User: Which surface of the target does this nanobody cover? The target is antibiotic biosynthesis monooxygenase from a Nitrospinota bacterium.

Target: MYIVMNRFQVAEGREGEFEEIWRTRDSYLKEVDGFREFNLLRGEGGDFISHTIWESKSAFEGWVGSDAFHKAHSRASETPPDIFAGPAKVSMYDVLMTQTK

Starting nanobody: EVQLQASGGGLVQPGGSLRLSCAASGIDLDDYLNSWYRQAPGKQREVVATITLNGRPYYQDSVEGRFTISRDMAKNTVYLQMNSLKPEDTAVYFCNALNYSTIPVPYWGQGTQVTVSS

Predicted structure:
């Protein structure tokens, strides 16, 4: 399994607005081959992470290269840019071990 | 502040070539997926080419074999080499930097006009 995270820095006082964007949008990820799970994580001080789990690195890369991904990302005005205090950072990991209850 | 500056557009004859540049400040482009988009009059903006973090390129079918996307990480710049240009390539071209989010949070550059006519 492969995990991709985007870490966001949300401006002070804009956290609720950021959360509402995710709550109200259709991600279309449920239709993507090899997608497993999405979590939106809230930390302290405007720290947020969009956390995705993929069956493989190839599944994630297949999505990034797809027309569906690029059509979704072609819309410049959907998220107000002043909601962010700084640039997002991406991080990606192979899952070495999983334990469940 | 994040800024993307697209340049290199112009008027060119059919069959000609242009090289577009997109220089970034305020972000490190190698933390992002970088794309070129174009918008012709009366049409929706469409993706033309994308380069991933690993340097893997993707192209719209109509430009594959004619256009090449590349990056110079030392200059924090992404390029689009456009060869064998056709009148249907006439558009305003835009660069962006995308996160790998399920909801797009793009940084967009200003557009540069490309006109292909005899």
């Amino acid at each position: 399994m492969y995990i991709v995270m985007n870490r966001f820095q949300v401006a002070e006082g804009r956290e609720g607005e950021f959360e509402e964007i995710w709550r109200t949008r259709d991600s279309y990820l449920k239709e993507v081959d090899g997608f497993r799970e999405f979590n939106l994580l809230r930390g302290e001080g405007g720290d947020f992470i969009s956390h995705t789990i993929w069956e493989s690195k190839s599944a994630f890369e297949g999505w990034v290269g797809s027309d569906a991904f690029h059509k979704a990302h072609s819309r410049a005005s959907e998220t107000p840019p002043d909601i962010f205090a700084g640039p997002a950072k991406v991080s990606m990991y192979d899952v070495l071990m999983t334990q469940t209850k | 502040e994040v800024q993307l500056q697209a340049s290199g557009g112009g008027l060119v004859q059919p069959g000609g070539s242009l090289r577009l540049s997109c220089a970034a400040s305020g972000i490190d482009l190698d933390d992002y997926l970088n794309s070129w988009y174009r918008q012709a009059p009366g049409k929706q903006r469409e993706v033309v080419a994308t380069i991933t973090l690993n340097g893997r390129p993707y192209y719209q079918d109509s430009v594959e074999g004619r256009f090449t996307i590349s990056r110079d990480m030392a200059k924090n710049t992404v390029y689009l080499q456009m060869n064998s240009l056709k009148p249907e390539d006439t558009a305003v071209y835009f660069c962006n930097a995308l996160n790998y989010s399920t909801i797009p949070v793009p940084y967009w550059g200003q557009g540069t006009q490309v006109t292909v006519s005899s």

Advisor: It covers a stretch of β-sheet and the neighbouring helices. CDR3 reaches target Asn6, Trp22 and Phe60, while CDR1, CDR2 and the framework lie along target residues 61–76 and 87–92. Numbering is sequential along each chain, with no antibody scheme. All structures and outcomes here are computed rather than measured, so real binding may differ.

User: Taking this nanobody as the reference, is Tyr32Ser+Ser35Asn+Tyr58Glu tolerated without loss of affinity?

Advisor: No, affinity is predicted to fall. In the reference, the two tyrosines hydrogen-bond to the target backbone at Ala88 and Glu61. The mutant cannot be placed reliably, and no single mutation can be blamed.

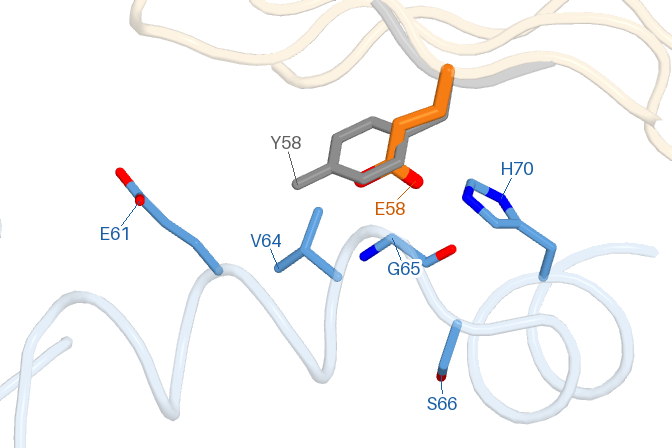
Tyr58Glu, overlaid on the reference pose near target Glu61 and Gly65, with the old side chain gray, the new one orange and target residues blue. Dashes in these pictures mark polar contacts in a single prediction; a bond that most other predictions lack is treated as absent in the text.

User: Should Asn96Phe be considered a gain-of-binding mutant?

Advisor: No, it is expected to lose binding. This CDR3 asparagine has no consistent target contact and the mutant's placement is uncertain, so contacts do not explain the loss.

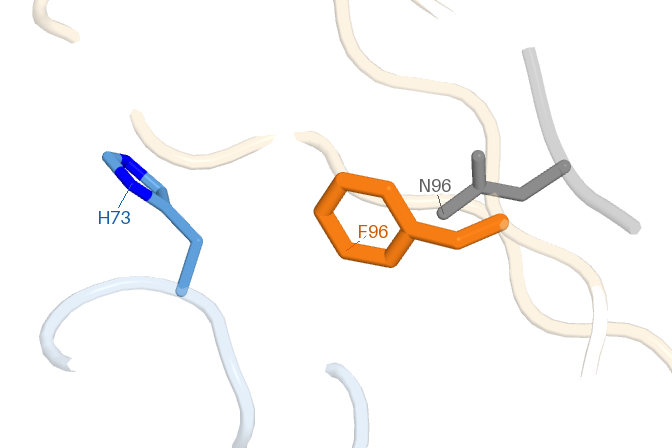
Asn96Phe near target His73.

User: Is it correct to say that Tyr58Asn outperforms the reference?

Advisor: No, predicted performance is on par. This CDR2 position gives up its hydrogen bond to the backbone of target Glu61 and now only grazes Gly65. Bonds from binder Thr50 and Ser101 to target His70 and His73 also go, yet the ring appears dispensable.

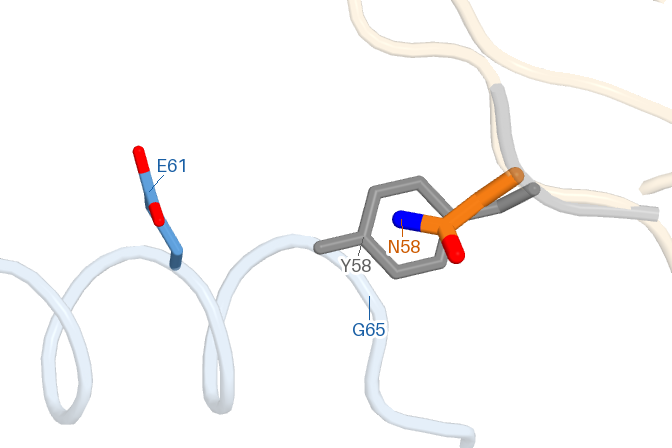
Tyr58Asn near target Glu61 and Gly65.

User: Which direction does binding move with Pro104Tyr?

Advisor: Nowhere; predicted binding stays flat. The CDR3 proline rests against target His73, whereas tyrosine reaches Phe8, Phe84 and Ala88, apparently an even trade.

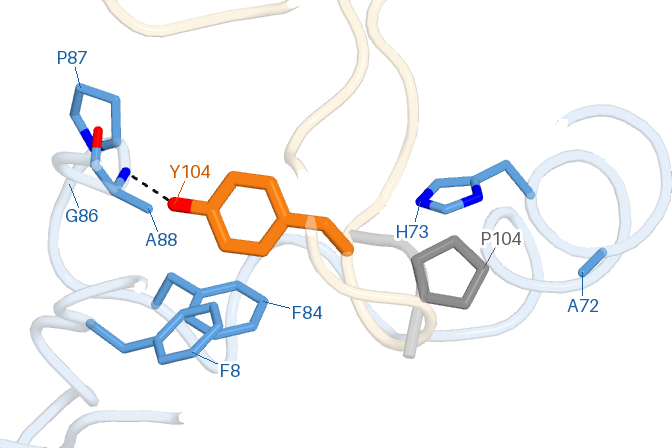
Pro104Tyr among target Phe8, His73, Phe84 and Ala88.

User: Might Leu98Ala be expected to bind more poorly?

Advisor: No, modelled binding is similar. Shortening this CDR3 leucine removes most of its contact with target Phe69 and His73. Framework Tyr37 picks up packing and a hydrogen bond with His73, which may compensate.

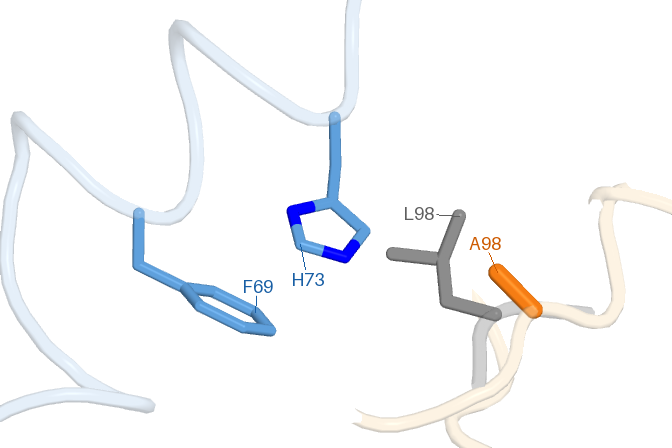
Leu98Ala beside target Phe69 and His73.

User: Is Asn54Ser predicted to be the better binder?

Advisor: No, it is predicted to be comparable. The shorter serine loses a hydrogen bond from CDR2 to target Glu61, while binder Thr102 gains one to target Arg25. These may balance, or the original bond may be worth little.

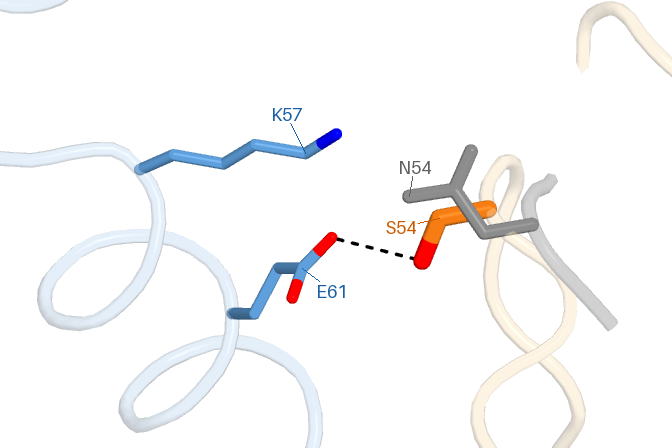
Asn54Ser near target Lys57 and Glu61.

User: Is Asn99Arg tolerated without loss of affinity?

Advisor: No, computed affinity drops, and no dependable binding mode emerges. This CDR3 asparagine lightly brushes target Asn6, Phe8, Phe69 and His73. Such largely aromatic surroundings may lack room for a long, charged side chain.

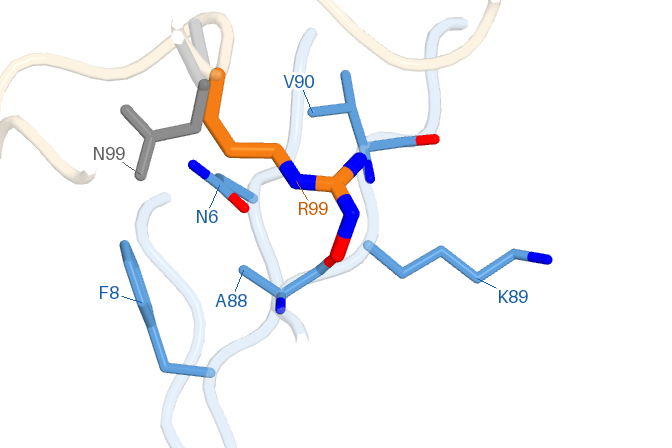
Asn99Arg near target Asn6, Phe8 and Val90.

User: Does Ser101Lys count as a gain of binding?

Advisor: No, it is a predicted loss. In CDR3, serine fits against target Asn6 and bonds through its backbone to His73. The mutant has no clear placement, perhaps because lysine is too long or its charge too costly to bury.

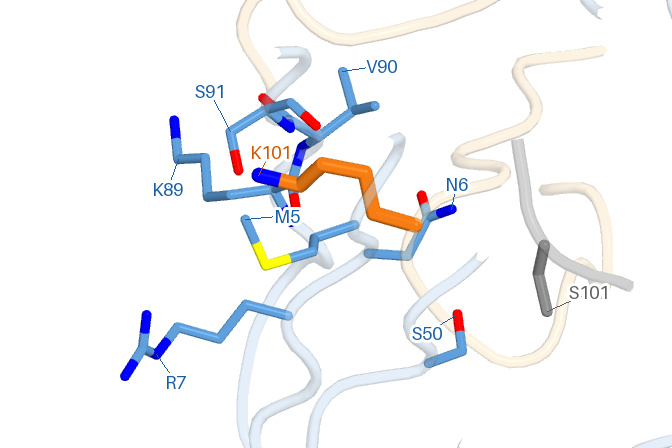
Ser101Lys, overlaid on the reference pose near target Asn6, Ser50 and Val90.

User: Is it fair to say that Tyr100Trp outperforms the reference?

Advisor: No, it underperforms in the predictions, with no trustworthy complex. The CDR3 tyrosine nestles among target Phe60, Val64, Val90 and Met92, its backbone bonded to Asn6. The larger indole may not fit this hydrophobic pocket.

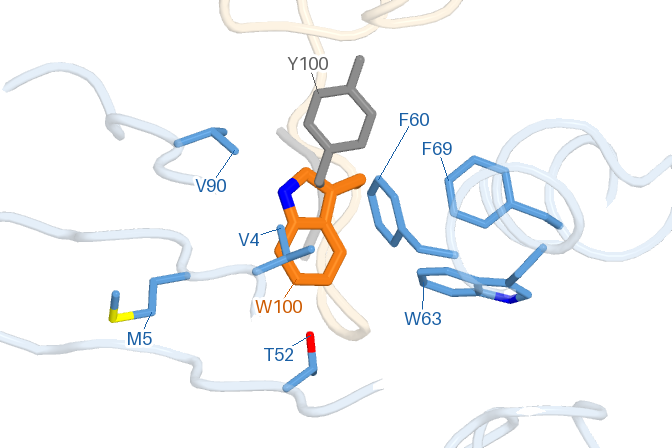
Tyr100Trp among target Phe60, Trp63 and Val90.

User: Which way does binding move with Tyr100Asn?

Advisor: Downward, by prediction, again without a settled pose. Small, polar asparagine probably cannot replace the ring's hydrophobic packing. Together with tryptophan, this suggests a pocket selective for size and shape.

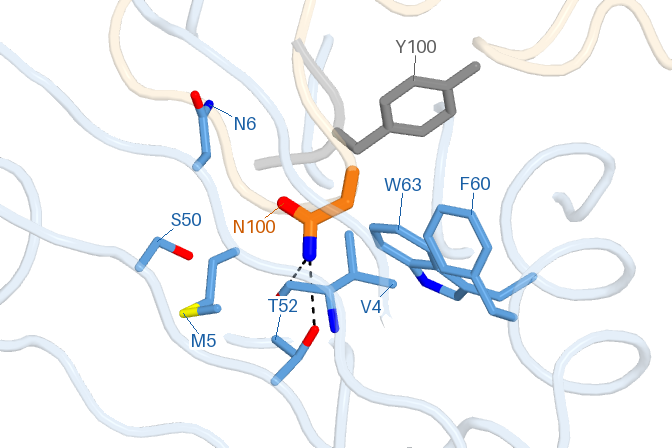
Tyr100Asn near target Val4, Asn6 and Phe60.

User: Might Thr50Ser+Thr52Met+Ile103Gln bind more poorly?

Advisor: No, similar binding is expected. In CDR2, Ser50 loses the hydrogen bond to target His70, Met52 gains packing against target Glu61 and Val64, and Leu53 leaves target Met92. In CDR3, Gln103 keeps isoleucine's contacts with target Ile21, Trp22 and Arg25. Gains and losses may cancel.

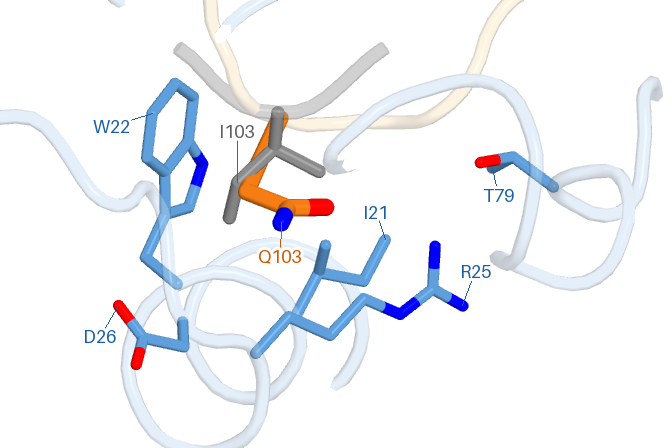
Ile103Gln beside target Ile21, Trp22 and Arg25.

User: Is Leu53Arg predicted to be the better binder?

Advisor: Yes, it is predicted to be far better, and becomes the reference. Leucine in CDR2 lies against target Met92. Arginine keeps that contact, adds Val90 and hydrogen-bonds to the Val90 backbone, as binder Asp31 now does too. A long aliphatic stem with a donor tip plausibly suits a strand offering both hydrophobic side chains and a backbone acceptor.

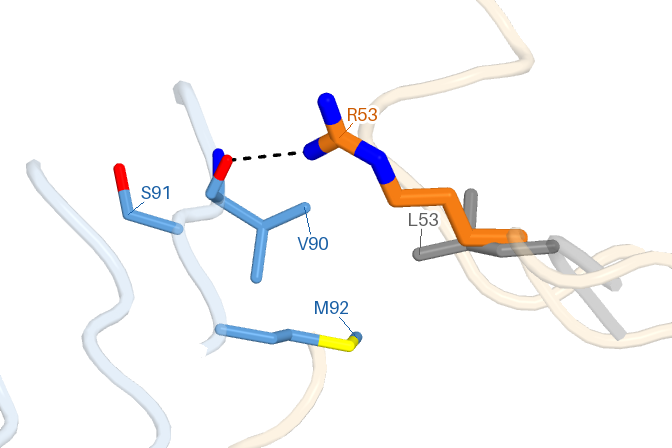
Leu53Arg beside target Val90, Ser91 and Met92.

User: Is Asp31Glu+Leu33Gln+Ser101Asn tolerated on this reference?

Advisor: No, predicted affinity falls sharply and the pose becomes uncertain. In the reference, Asp31 forms a salt bridge with target Lys89, Leu33 covers target Val64 and Phe69, and Ser101 meets target Asn6 and Trp22. Added length or polarity could disturb any of these.

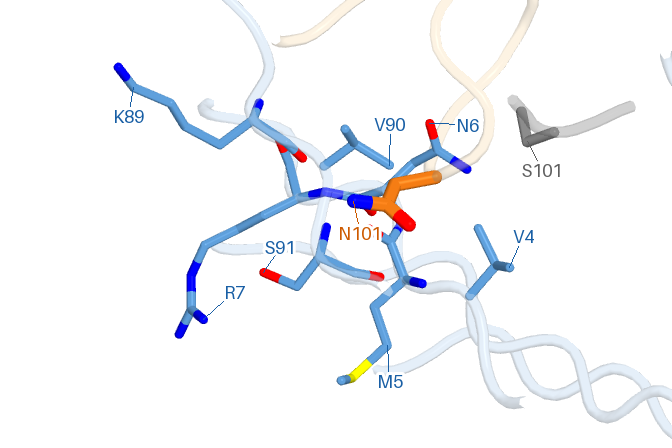
Ser101Asn, overlaid on the reference pose near target Asn6 and Val90.

User: Should Thr102Tyr be considered a gain-of-binding mutant?

Advisor: No, it loses predicted binding. The ring spreads from CDR3 across more of the target, including Trp22 and Phe38, but threonine's hydrogen bond to Arg25 disappears, and binder Arg53 loses target Met92. The extra packing apparently does not repay these losses.

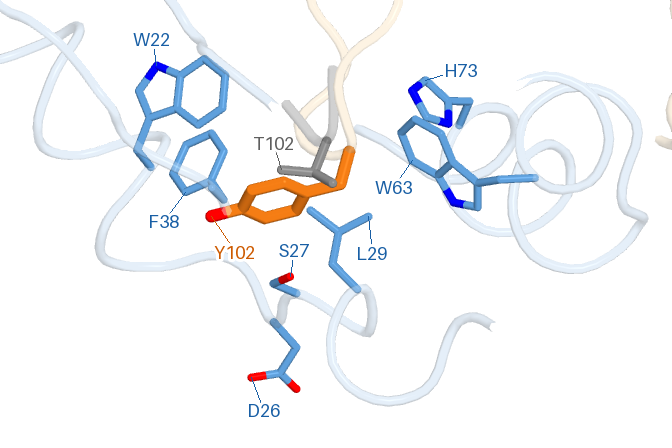
Thr102Tyr among target Trp22, Leu29, Phe38 and Trp63.

User: Is it correct that Tyr32Leu+Leu33Val+Ile103Phe outperforms the reference?

Advisor: Correct, it is predicted to, and all three mutations join Arg53 in the reference. Phe103 keeps the contacts isoleucine now has with target Phe8, Phe18, Ile21 and Trp22, adding Phe84 and a backbone hydrogen bond to His73. Val33 still covers target Val64 and Phe69, while Leu32 lets go of target Ala88. A ring may suit the aromatic cluster, but its contribution is not isolated.

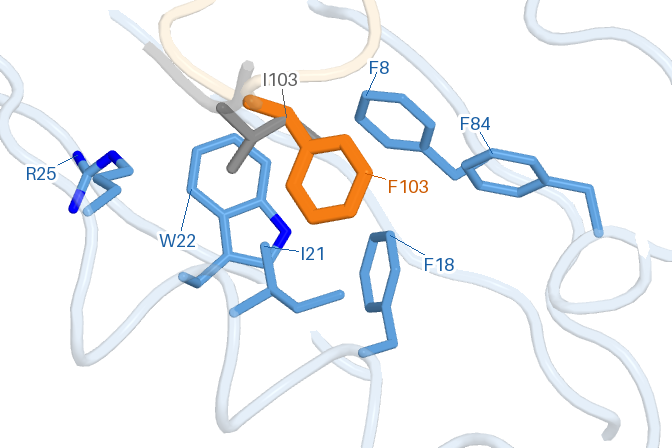
Ile103Phe among target Phe8, Phe18, Trp22 and Phe84.

User: Which direction does binding move with Ser35His?

Advisor: Steeply downward in the predictions, leaving no credible pose. The CDR1 serine only skims target His70, so a bulky imidazole might crowd the interface or the nanobody's own fold.

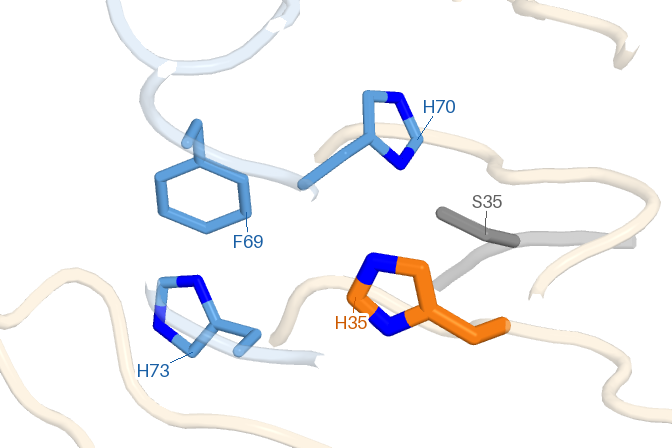
Ser35His near target Phe69, His70 and His73.

User: Might Phe103Tyr be expected to bind more poorly?

Advisor: No, better binding is expected, and it becomes the reference. The ring keeps the same hydrophobic partners, though its backbone bond to target His73 goes, as do some contacts of binder residues 104–106. Binder Asn99, Ser101 and Thr102 gain hydrogen bonds to target His73, Ser50 and Arg25, respectively. The new hydroxyl shows no bond to the target, so the benefit may come from CDR3 settling differently.

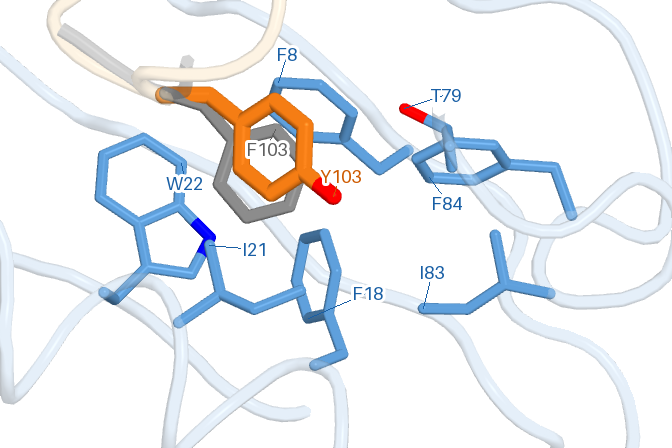
Phe103Tyr among target Phe8, Phe18, Ile21, Trp22 and Phe84.

User: Is Ser35Ala+Arg53Pro+Tyr100Leu predicted to be the better binder?

Advisor: No, it is predicted to be far worse, with no reliable placement. Proline cannot donate arginine's hydrogen bond to target Val90, and leucine lacks the ring that meets target Phe60, Val90 and Met92. Either could matter, and Ala35 cannot be ruled out.

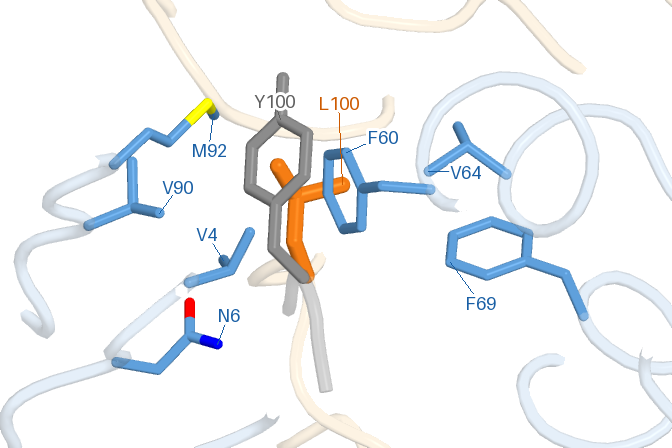
Tyr100Leu among target Phe60, Val90 and Met92.

User: Which design comes out best, and what does this target want from a binder?

Advisor: The best carries Tyr32Leu+Leu33Val+Leu53Arg+Ile103Tyr. It is predicted to bind far better than the start, with a confidently modelled interface.

Final nanobody: EVQLQASGGGLVQPGGSLRLSCAASGIDLDDLVNSWYRQAPGKQREVVATITRNGRPYYQDSVEGRFTISRDMAKNTVYLQMNSLKPEDTAVYFCNALNYSTYPVPYWGQGTQVTVSS

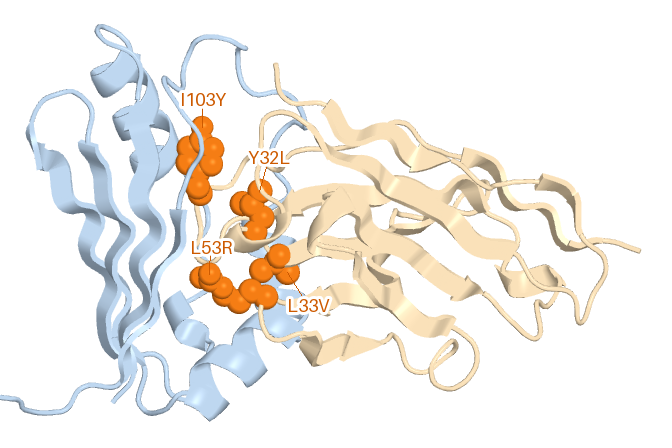
The final complex, with the target pale blue, the binder pale orange and side chains that differ from the start as orange spheres.

The predictions favor a CDR3 with two aromatic anchors: Tyr100 against target Phe60, Val90 and Met92, and Tyr103 among target Phe8, Phe18, Ile21, Trp22 and Phe84. Around them, compact polar Asn99, Ser101 and Thr102 supply hydrogen bonds. Outside CDR3, they favor Arg53 reaching the backbone of target Val90, the largest single improvement. The best design also keeps acidic Asp31 by target Lys89 and a hydrophobic residue 33 over target Val64 and Phe69.

Binder positions 54, 58, 98 and 104 each accept a substitution in the starting design without predicted gain. The predictions argue against bulk at 35, 96 and 102, long cationic side chains at 99 and 101, and replacing Tyr100.